# Fitting a minibinder to a nucleotidyl transferase domain

An aspartate sits on a strand of the target, a polymerase nucleotidyl transferase domain-containing protein, within a site that mixes acidic and nonpolar side chains. The binder is an 83-residue miniprotein.

Target sequence: MGIKLGLKEKRKEILEAELKRIKNQFPALDVQKVILFGSLATGKVGKSSDLDLIIIKRSDKKFLDRMDEFYEKLNPKVSLDIMVYTPEEFERMRQTNPFIKRVIREGKILYEAK

Starting binder: MEVLPRPPGAKLAVKVSEELLEKVKERLKDYPVLGEDDKGVAIFLPDPNEDVKILVFYKDGTIIAPNESGAERLRKALEELLQ

Predicted starting complex, target first:
């Protein structure tokens, strides 16, 4: 007898598979840290849930250029929301931004450079 | 309004007039800013299921929705404003 998956369980498997594929790219992208947040991190995956990532990377590019760069390089196969902060920006936002404080509390570190 | 070819990783991209851009931004003004620079701003649109939705507004009138839920919110806002 085979295992039948509901729409939510199937969505979770799809997101986890894509996360594994994306995670393999992080060393080559010279990032300092990647945090998973949102429904996959909390386990509350719905049938239309996204991948949600904060990427911390030293960069001289402006905010939207960093975001565009990572969308292009990761070439996501599922819905993905990315925020790319420099270490300095992230430290400031974790002290001052209620949403980022929540992300840190509920999120999971996926990758951290040595 | 002009629908643009989707950039990589986007579900919807449109180009709108400056007037329409400001109307869309005003309709969505209460959502948190995730970041911005001299070219535009990205906002965060939470929903009841605690998913994250990003919309990116460029000063040149380009609006990009990276995910399907954000694209749906954008489509609805545009339809209402263009009635």
């Amino acid at each position: 007898m085979g295992i039948k998956l509901g729409l939510k369980e199937k969505r979770k498997e799809i997101l986890e598979a894509e996360l594994k594929r994306i995670k393999n790219q992080f060393p080559a992208l010279d990032v300092q840290k990647v945090i998973l947040f949102g429904s996959l991190a909390t386990g509350k995956v719905g049938k239309s849930s996204d991948l949600d990532l904060i990427i911390i990377k030293r960069s001289d590019k402006k905010f939207l250029d960093r975001m565009d760069e990572f969308y292009e390089k990761l070439n996501p196969k599922v819905s993905l929301d990315i925020m790319v902060y420099t270490p300095e920006e992230f430290e400031r936002m974790r002290q001052t931004n209620p949403f980022i404080k929540r992300v840190i509390r509920e999120g999971k570190i996926l990758y951290e450079a040595k | 309004m002009e629908v643009l070819p989707r950039p990589p990783g986007a579900k919807l991209a449109v180009k709108v007039s400056e007037e329409l851009l400001e109307k869309v931004k005003e309709r969505l003004k209460d959502y948190p800013v995730l970041g911005e620079d001299d070219k535009g701003v990205a906002i965060f649109l939470p929903d009841p299921n605690e998913d994250v939705k990003i919309l990116v507004f460029y000063k040149d009138g380009t609006i990009i929705a990276p995910n399907e839920s954000g694209a749906e919110r954008l489509r609805k806002a545009l339809e209402e404003l263009l009635q």

All structures and binding changes here are computed predictions, not measurements. Each step swaps residues in the incumbent, the best binder so far.

## 1. Lysine 39 to tryptophan, isoleucine 54 to asparagine

The binder's loop residue Lys39 forms a salt bridge with target Asp65, and Ile54, on strand 4, rests against target Asp81 and Met83. Together, the swaps are predicted to disfavor complex formation. Trp39 only grazes the target, while Asn54 hydrogen-bonds to Asp81. Losing either the charge pair or the nonpolar packing could be responsible.

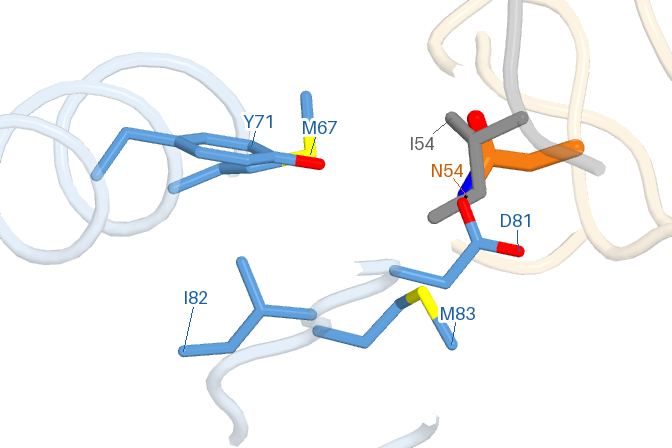
Isoleucine 54 (gray) to asparagine (orange), with target residues including Asp81 and Met83 in blue. Dashes in these pictures mark polar contacts in a single prediction; only those that persist from model to model count as bonds in the text.

## 2. Glutamate 68 to threonine

Glu68, on binder helix 2, just brushes target Ser79. The variant is predicted to bind about as well as the incumbent, which stays. Thr68 hydrogen-bonds to target Asp50 and Ser79, but binder Asp51 lets go of target Ser39 and Ser49, perhaps cancelling the gain.

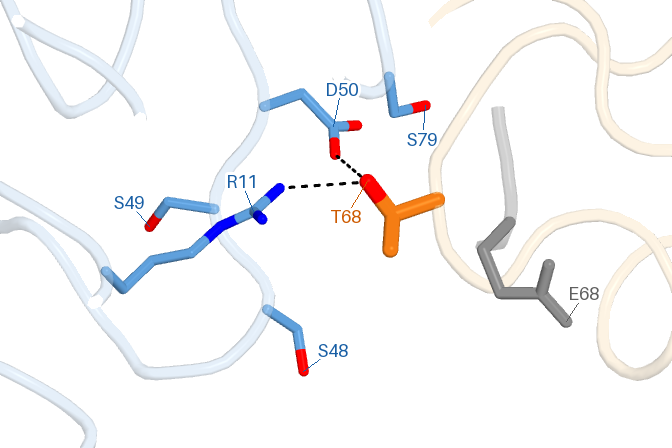
Glutamate 68 to threonine, near target Asp50 and Ser79.

## 3. Alanine 42 to proline

Ala42, on binder strand 3, lies against target Phe63. The swap is likely a large setback. Pro42 touches target Leu64 as well as Phe63, so the contacts do not explain the loss. Proline lacks an amide hydrogen and restricts the backbone, which may distort the strand.

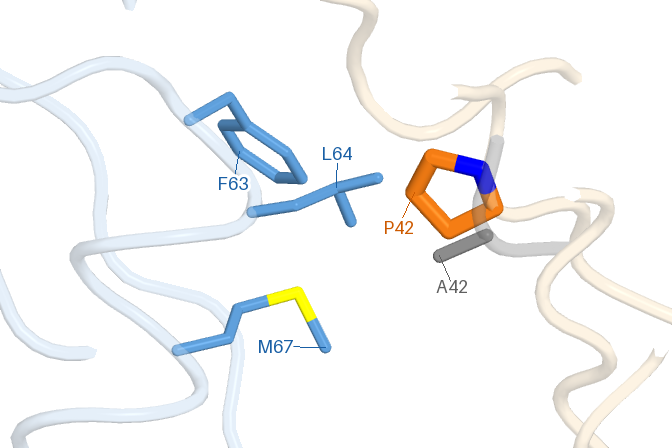
Alanine 42 to proline, beside target Phe63, Leu64 and Met67.

## 4. Alanine 42 to phenylalanine

The same alanine, facing target Phe63, now gives way to an aromatic residue. After this swap, the binder is predicted to bind more loosely. Phe42 reaches target Met67 and Met83 too, but the ring may crowd a space suited to a methyl group. More contact need not mean a better fit.

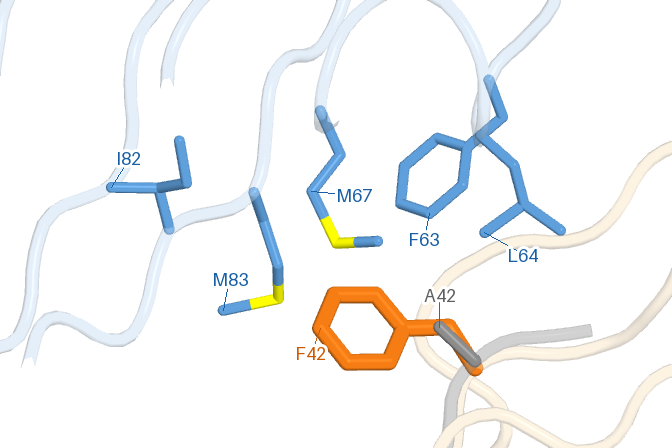
Alanine 42 to phenylalanine, among target Phe63, Met67 and Met83.

## 5. Phenylalanine 44 to valine

Farther along binder strand 3, Phe44 leans on target Phe99. The swap is computed to favor complex formation, and the variant becomes the incumbent. Val44 still meets Phe99, and binder Pro8 gains contact with target Glu72. Valine's branched side chain suits strands, and its smaller size may let the surfaces settle together.

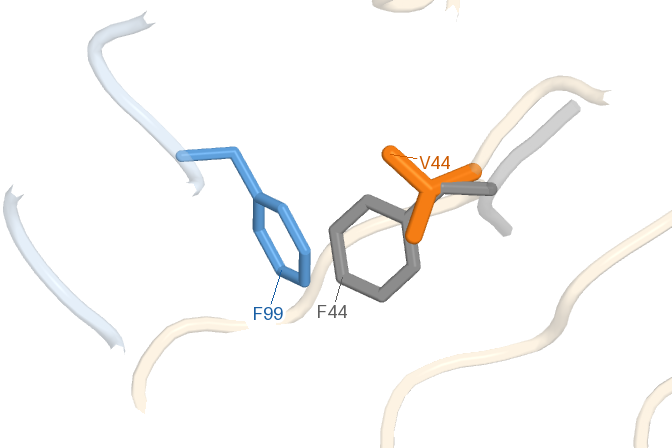
Phenylalanine 44 to valine, next to target Phe99.

## 6. Alanine 42 to tyrosine, valine 52 to leucine

Binder Ala42 touches target Phe63, while the loop residue Val52 meets target Phe37, Asp81 and Phe99. Set against the incumbent, this variant is predicted to be a much weaker binder.

Leu52 keeps the same partners. Tyr42 adds target Leu64, Met67 and Met83 and hydrogen-bonds to the backbone of target Ile82, but binder Pro66 loses target Tyr71. Crowding at position 42 would agree with step 4, though the leucine may contribute.

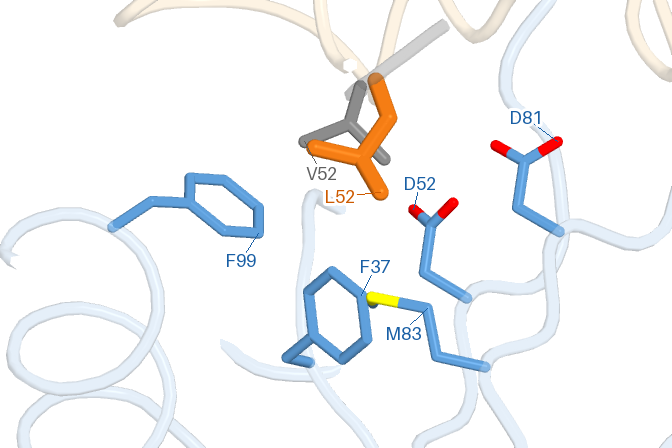
Valine 52 to leucine, among target Phe37, Asp81 and Phe99.

## 7. Leucine 34 to tryptophan, glutamate 68 to serine

Leu34, on binder strand 2, nestles against target Met83 and Phe99, its backbone hydrogen-bonded to target Tyr85. Binder Glu68 skims target Ser79. The pair of swaps is likely a setback. Trp34 adds target Ile100, Ser68 remains marginal, and binder Lys53 pairs with target Asp50, but binder Pro8 leaves target Glu72. The bulky indole may shift how the binder sits.

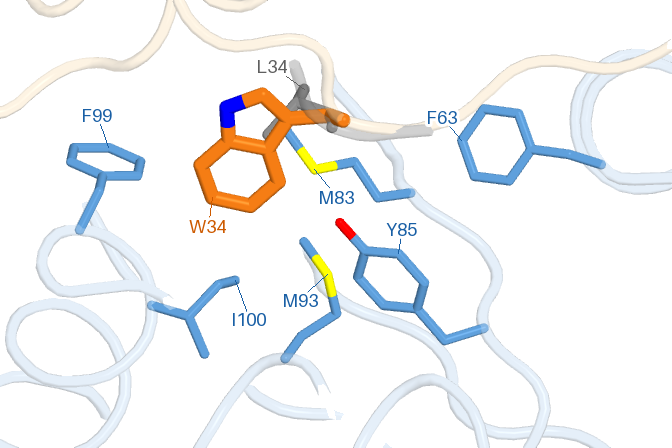
Leucine 34 to tryptophan, near target Met83, Phe99 and Ile100.

## 8. Leucine 34 to phenylalanine, glutamate 68 to alanine

Binder Leu34 again starts against target Met83 and Phe99, and Glu68 at the fringe of target Ser79. After these swaps, the binder is expected to hold less tightly. Both positions keep their partners, yet binder Pro8 again loses target Glu72. A ring may fit poorly at position 34, although neither this step nor the previous one isolates it.

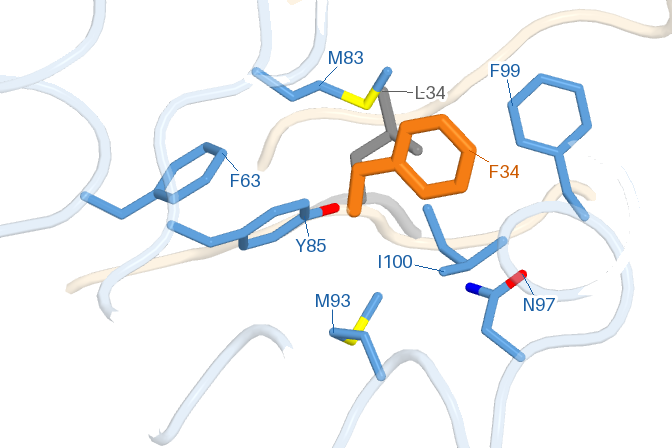
Leucine 34 to phenylalanine, near target Met83, Tyr85 and Phe99.

## 9. Isoleucine 54 to methionine

In the incumbent, Ile54 rests on target Asp81. The swap is predicted to leave complex formation about the same and is not kept. Met54 extends to target Met67, but the cost of ordering a flexible side chain may offset that contact.

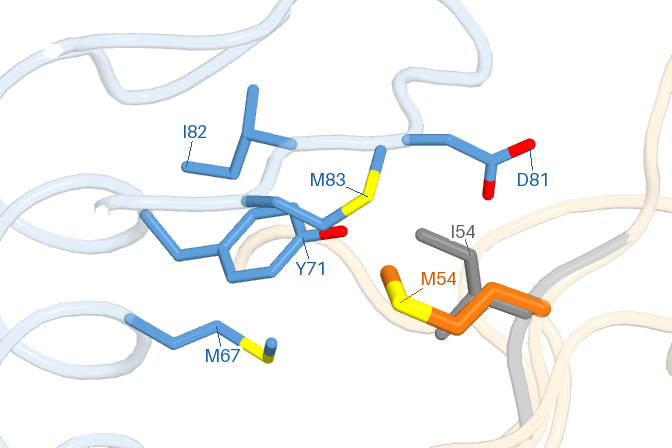
Isoleucine 54 to methionine, beside target Met67 and Asp81.

## 10. Leucine 34 to valine, aspartate 51 to lysine

Binder Leu34 contacts target Met83, Tyr85 and Phe99. The binder's loop residue Asp51 hydrogen-bonds to target Ser39 and the Asp50 backbone, close to the negative charges of target Asp50 and Asp52. The variant is modelled as a roughly equivalent binder, so the incumbent stands.

Val34 preserves leucine's contacts, and Lys51 bonds to target Ser48 instead. Relief from repulsion may balance the lost hydrogen bonds.

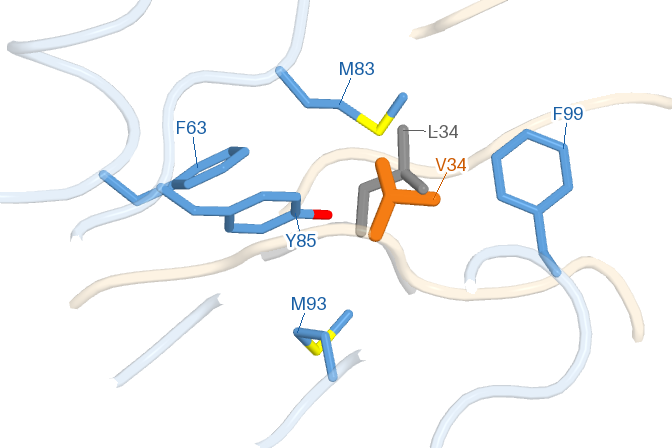
Leucine 34 to valine, near target Met83, Tyr85 and Phe99.

## 11. Proline 66 to tyrosine, asparagine 67 to serine

In a binder loop, Pro66 touches target Tyr71, while Asn67 lies against target Asp50, Ser79 and Asp81, hydrogen-bonding to the last. The double swap is likely an improvement and is carried forward.

Tyr66 stays on Tyr71, and Ser67 hydrogen-bonds to both aspartates. Binder Glu50 gains a hydrogen bond to target Thr42 and a salt bridge with target Lys44, and the backbone of binder Ile54 bonds to Asp81. A compact hydroxyl plausibly suits this acidic patch, but aromatic packing may matter as well.

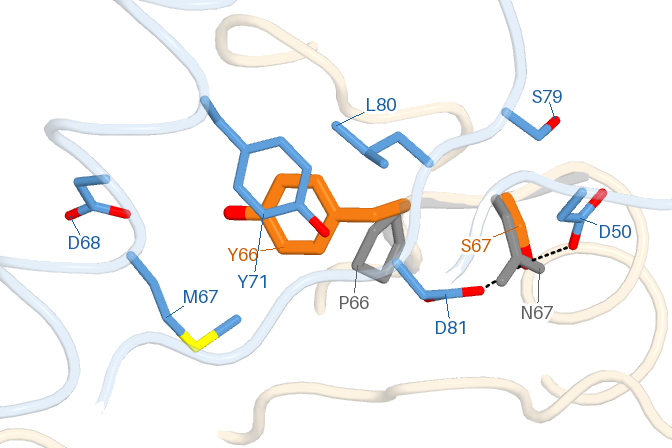
Proline 66 to tyrosine and asparagine 67 to serine, with target Asp50, Tyr71 and Asp81.

## 12. Leucine 34 to valine, lysine 53 to proline

Binder Leu34 still meets target Met83 and Phe99, and the loop residue Lys53 forms a salt bridge with target Asp50. After both swaps, the binder is predicted to bind tighter, and it takes over as incumbent.

Val34 retains leucine's partners, and Pro53 scarcely reaches target Asp81. Binder Pro46, Glu50 and Val56 gain contacts with target Phe99, Ser39 and Met67, respectively, while binder Lys11 and Asp51 shed contacts. Since Val34 also appears in the neutral step 10, proline may help by shaping the loop, but neither swap is tested alone.

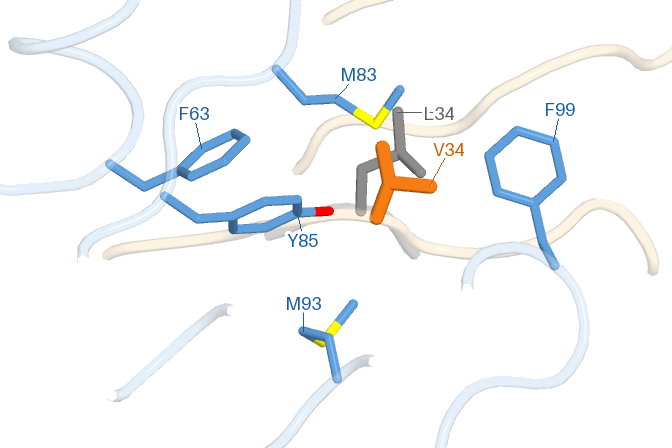
Leucine 34 to valine, with target Phe63, Met83 and Phe99.

## 13. Valine 34 to methionine, tyrosine 58 to valine

Binder Val34 sits against target Met83 and Phe99, and Tyr58, on strand 4, against target Leu64. These swaps are expected to disfavor complex formation. Met34 adds target Asn97 and Ile100, but binder Val33 loses its backbone hydrogen bond to Asn97, and Val58 makes no lasting contact. Either extra length at 34 or lost reach at 58 could account for the result.

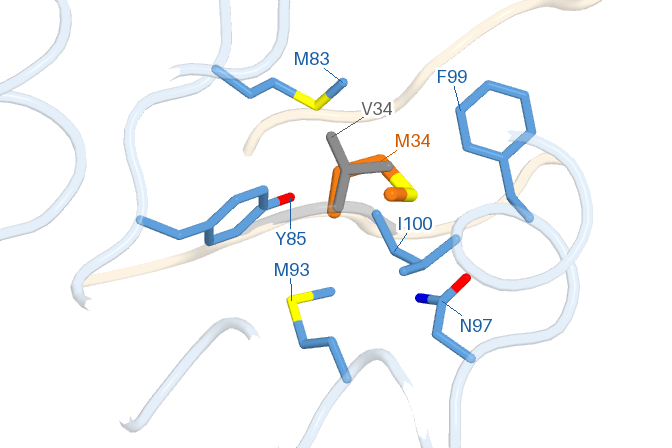
Valine 34 to methionine, near target Met83, Asn97 and Phe99.

## 14. Valine 41 to proline

Val41, on binder strand 3, makes only glancing contact with target Leu64. The variant is predicted to be a far weaker binder than the incumbent. It cannot be placed reliably on the target, so its contacts are unknown. As at position 42, proline probably disrupts the strand.

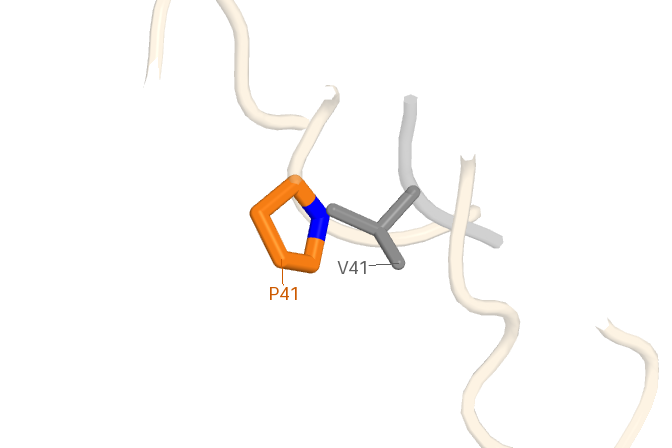
Valine 41 to proline, with no target residue near enough to draw.

## 15. Glycine 9 to asparagine, serine 67 to aspartate

Gly9, in a binder loop, lightly touches target Tyr71 and Pro76, while Ser67 hydrogen-bonds to target Asp50 and Asp81. The combination is likely a setback. Asn9 bonds to the Tyr71 backbone, but Asp67 brings negative charge close to target Asp50, Asp52 and Asp81, and binder Pro8 and Glu50 lose contacts. Repulsion is a plausible cause, though losing glycine's flexibility may also count.

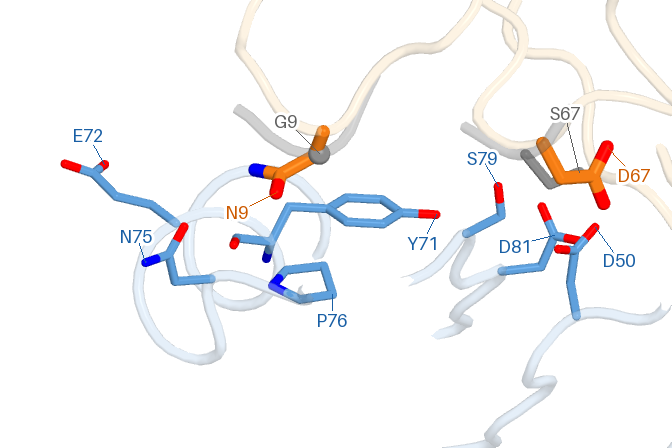
Glycine 9 to asparagine and serine 67 to aspartate, with target Asp50, Tyr71, Pro76 and Asp81.

## 16. Lysine 39 to valine, tyrosine 58 to threonine

Binder Lys39 and Tyr58 both touch target Leu64, and the lysine pairs with target Asp65. After these swaps, the binder is predicted to bind more loosely. Val39 keeps Leu64 but cannot form the salt bridge, and Thr58 finds no stable partner on the target. The losses echo steps 1 and 13, suggesting that either could matter.

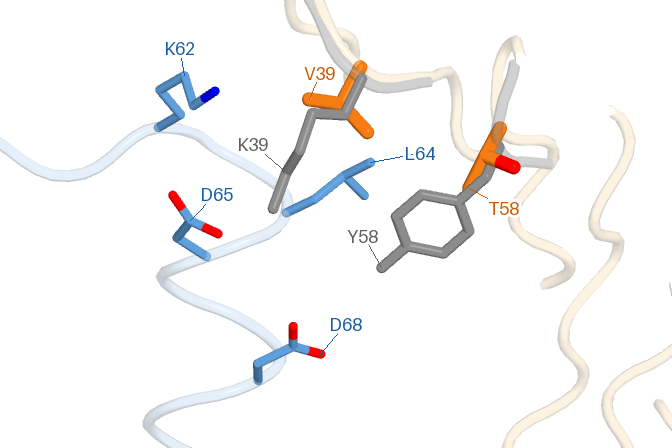
Lysine 39 to valine and tyrosine 58 to threonine, near target Leu64, Asp65 and Asp68.

## What the target asks of a binder

The best design is the incumbent from step 12, predicted to bind far better than the start. It carries leucine 34 to valine, phenylalanine 44 to valine, lysine 53 to proline, proline 66 to tyrosine and asparagine 67 to serine.

Final binder: MEVLPRPPGAKLAVKVSEELLEKVKERLKDYPVVGEDDKGVAIVLPDPNEDVPILVFYKDGTIIAYSESGAERLRKALEELLQ

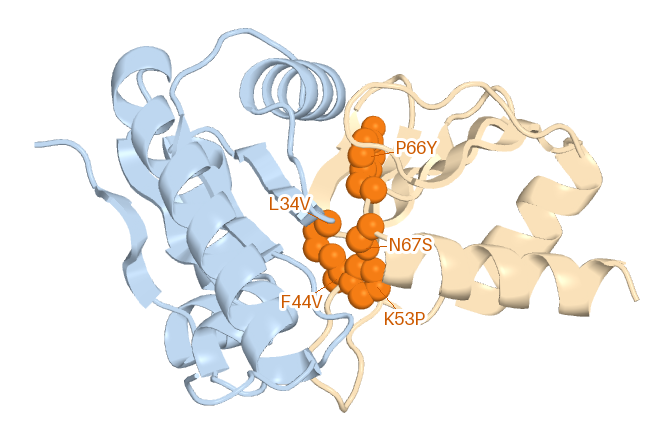
The final complex, with the target pale blue, the binder pale orange and the changed side chains as orange spheres.

The predictions favor compact nonpolar side chains against target Phe63, Met83 and Phe99: alanine at binder position 42, valine at 44 and, less certainly, valine at 34. Binder Val52, Ile54 and Val56 extend this surface, with proline accepted at 53, while Tyr58 and Tyr66 cover target Leu64 and Tyr71.

Around that core, the favored design matches polar partners. Binder Ser67 offers a neutral hydroxyl to target Asp50 and Asp81, and binder Asp37 bonds to the backbone of target Phe63 and Leu64. Binder Asp38, Lys39 and Glu50 pair with target Lys62, Asp65 and Lys44, respectively.

The predictions disfavor proline at strand positions 41 and 42 and an aromatic ring at 42. On the weaker evidence of paired swaps, they also disfavor bulky or long side chains at 34, negative charge at 67, a short side chain at 58 and loss of the positive charge at 39.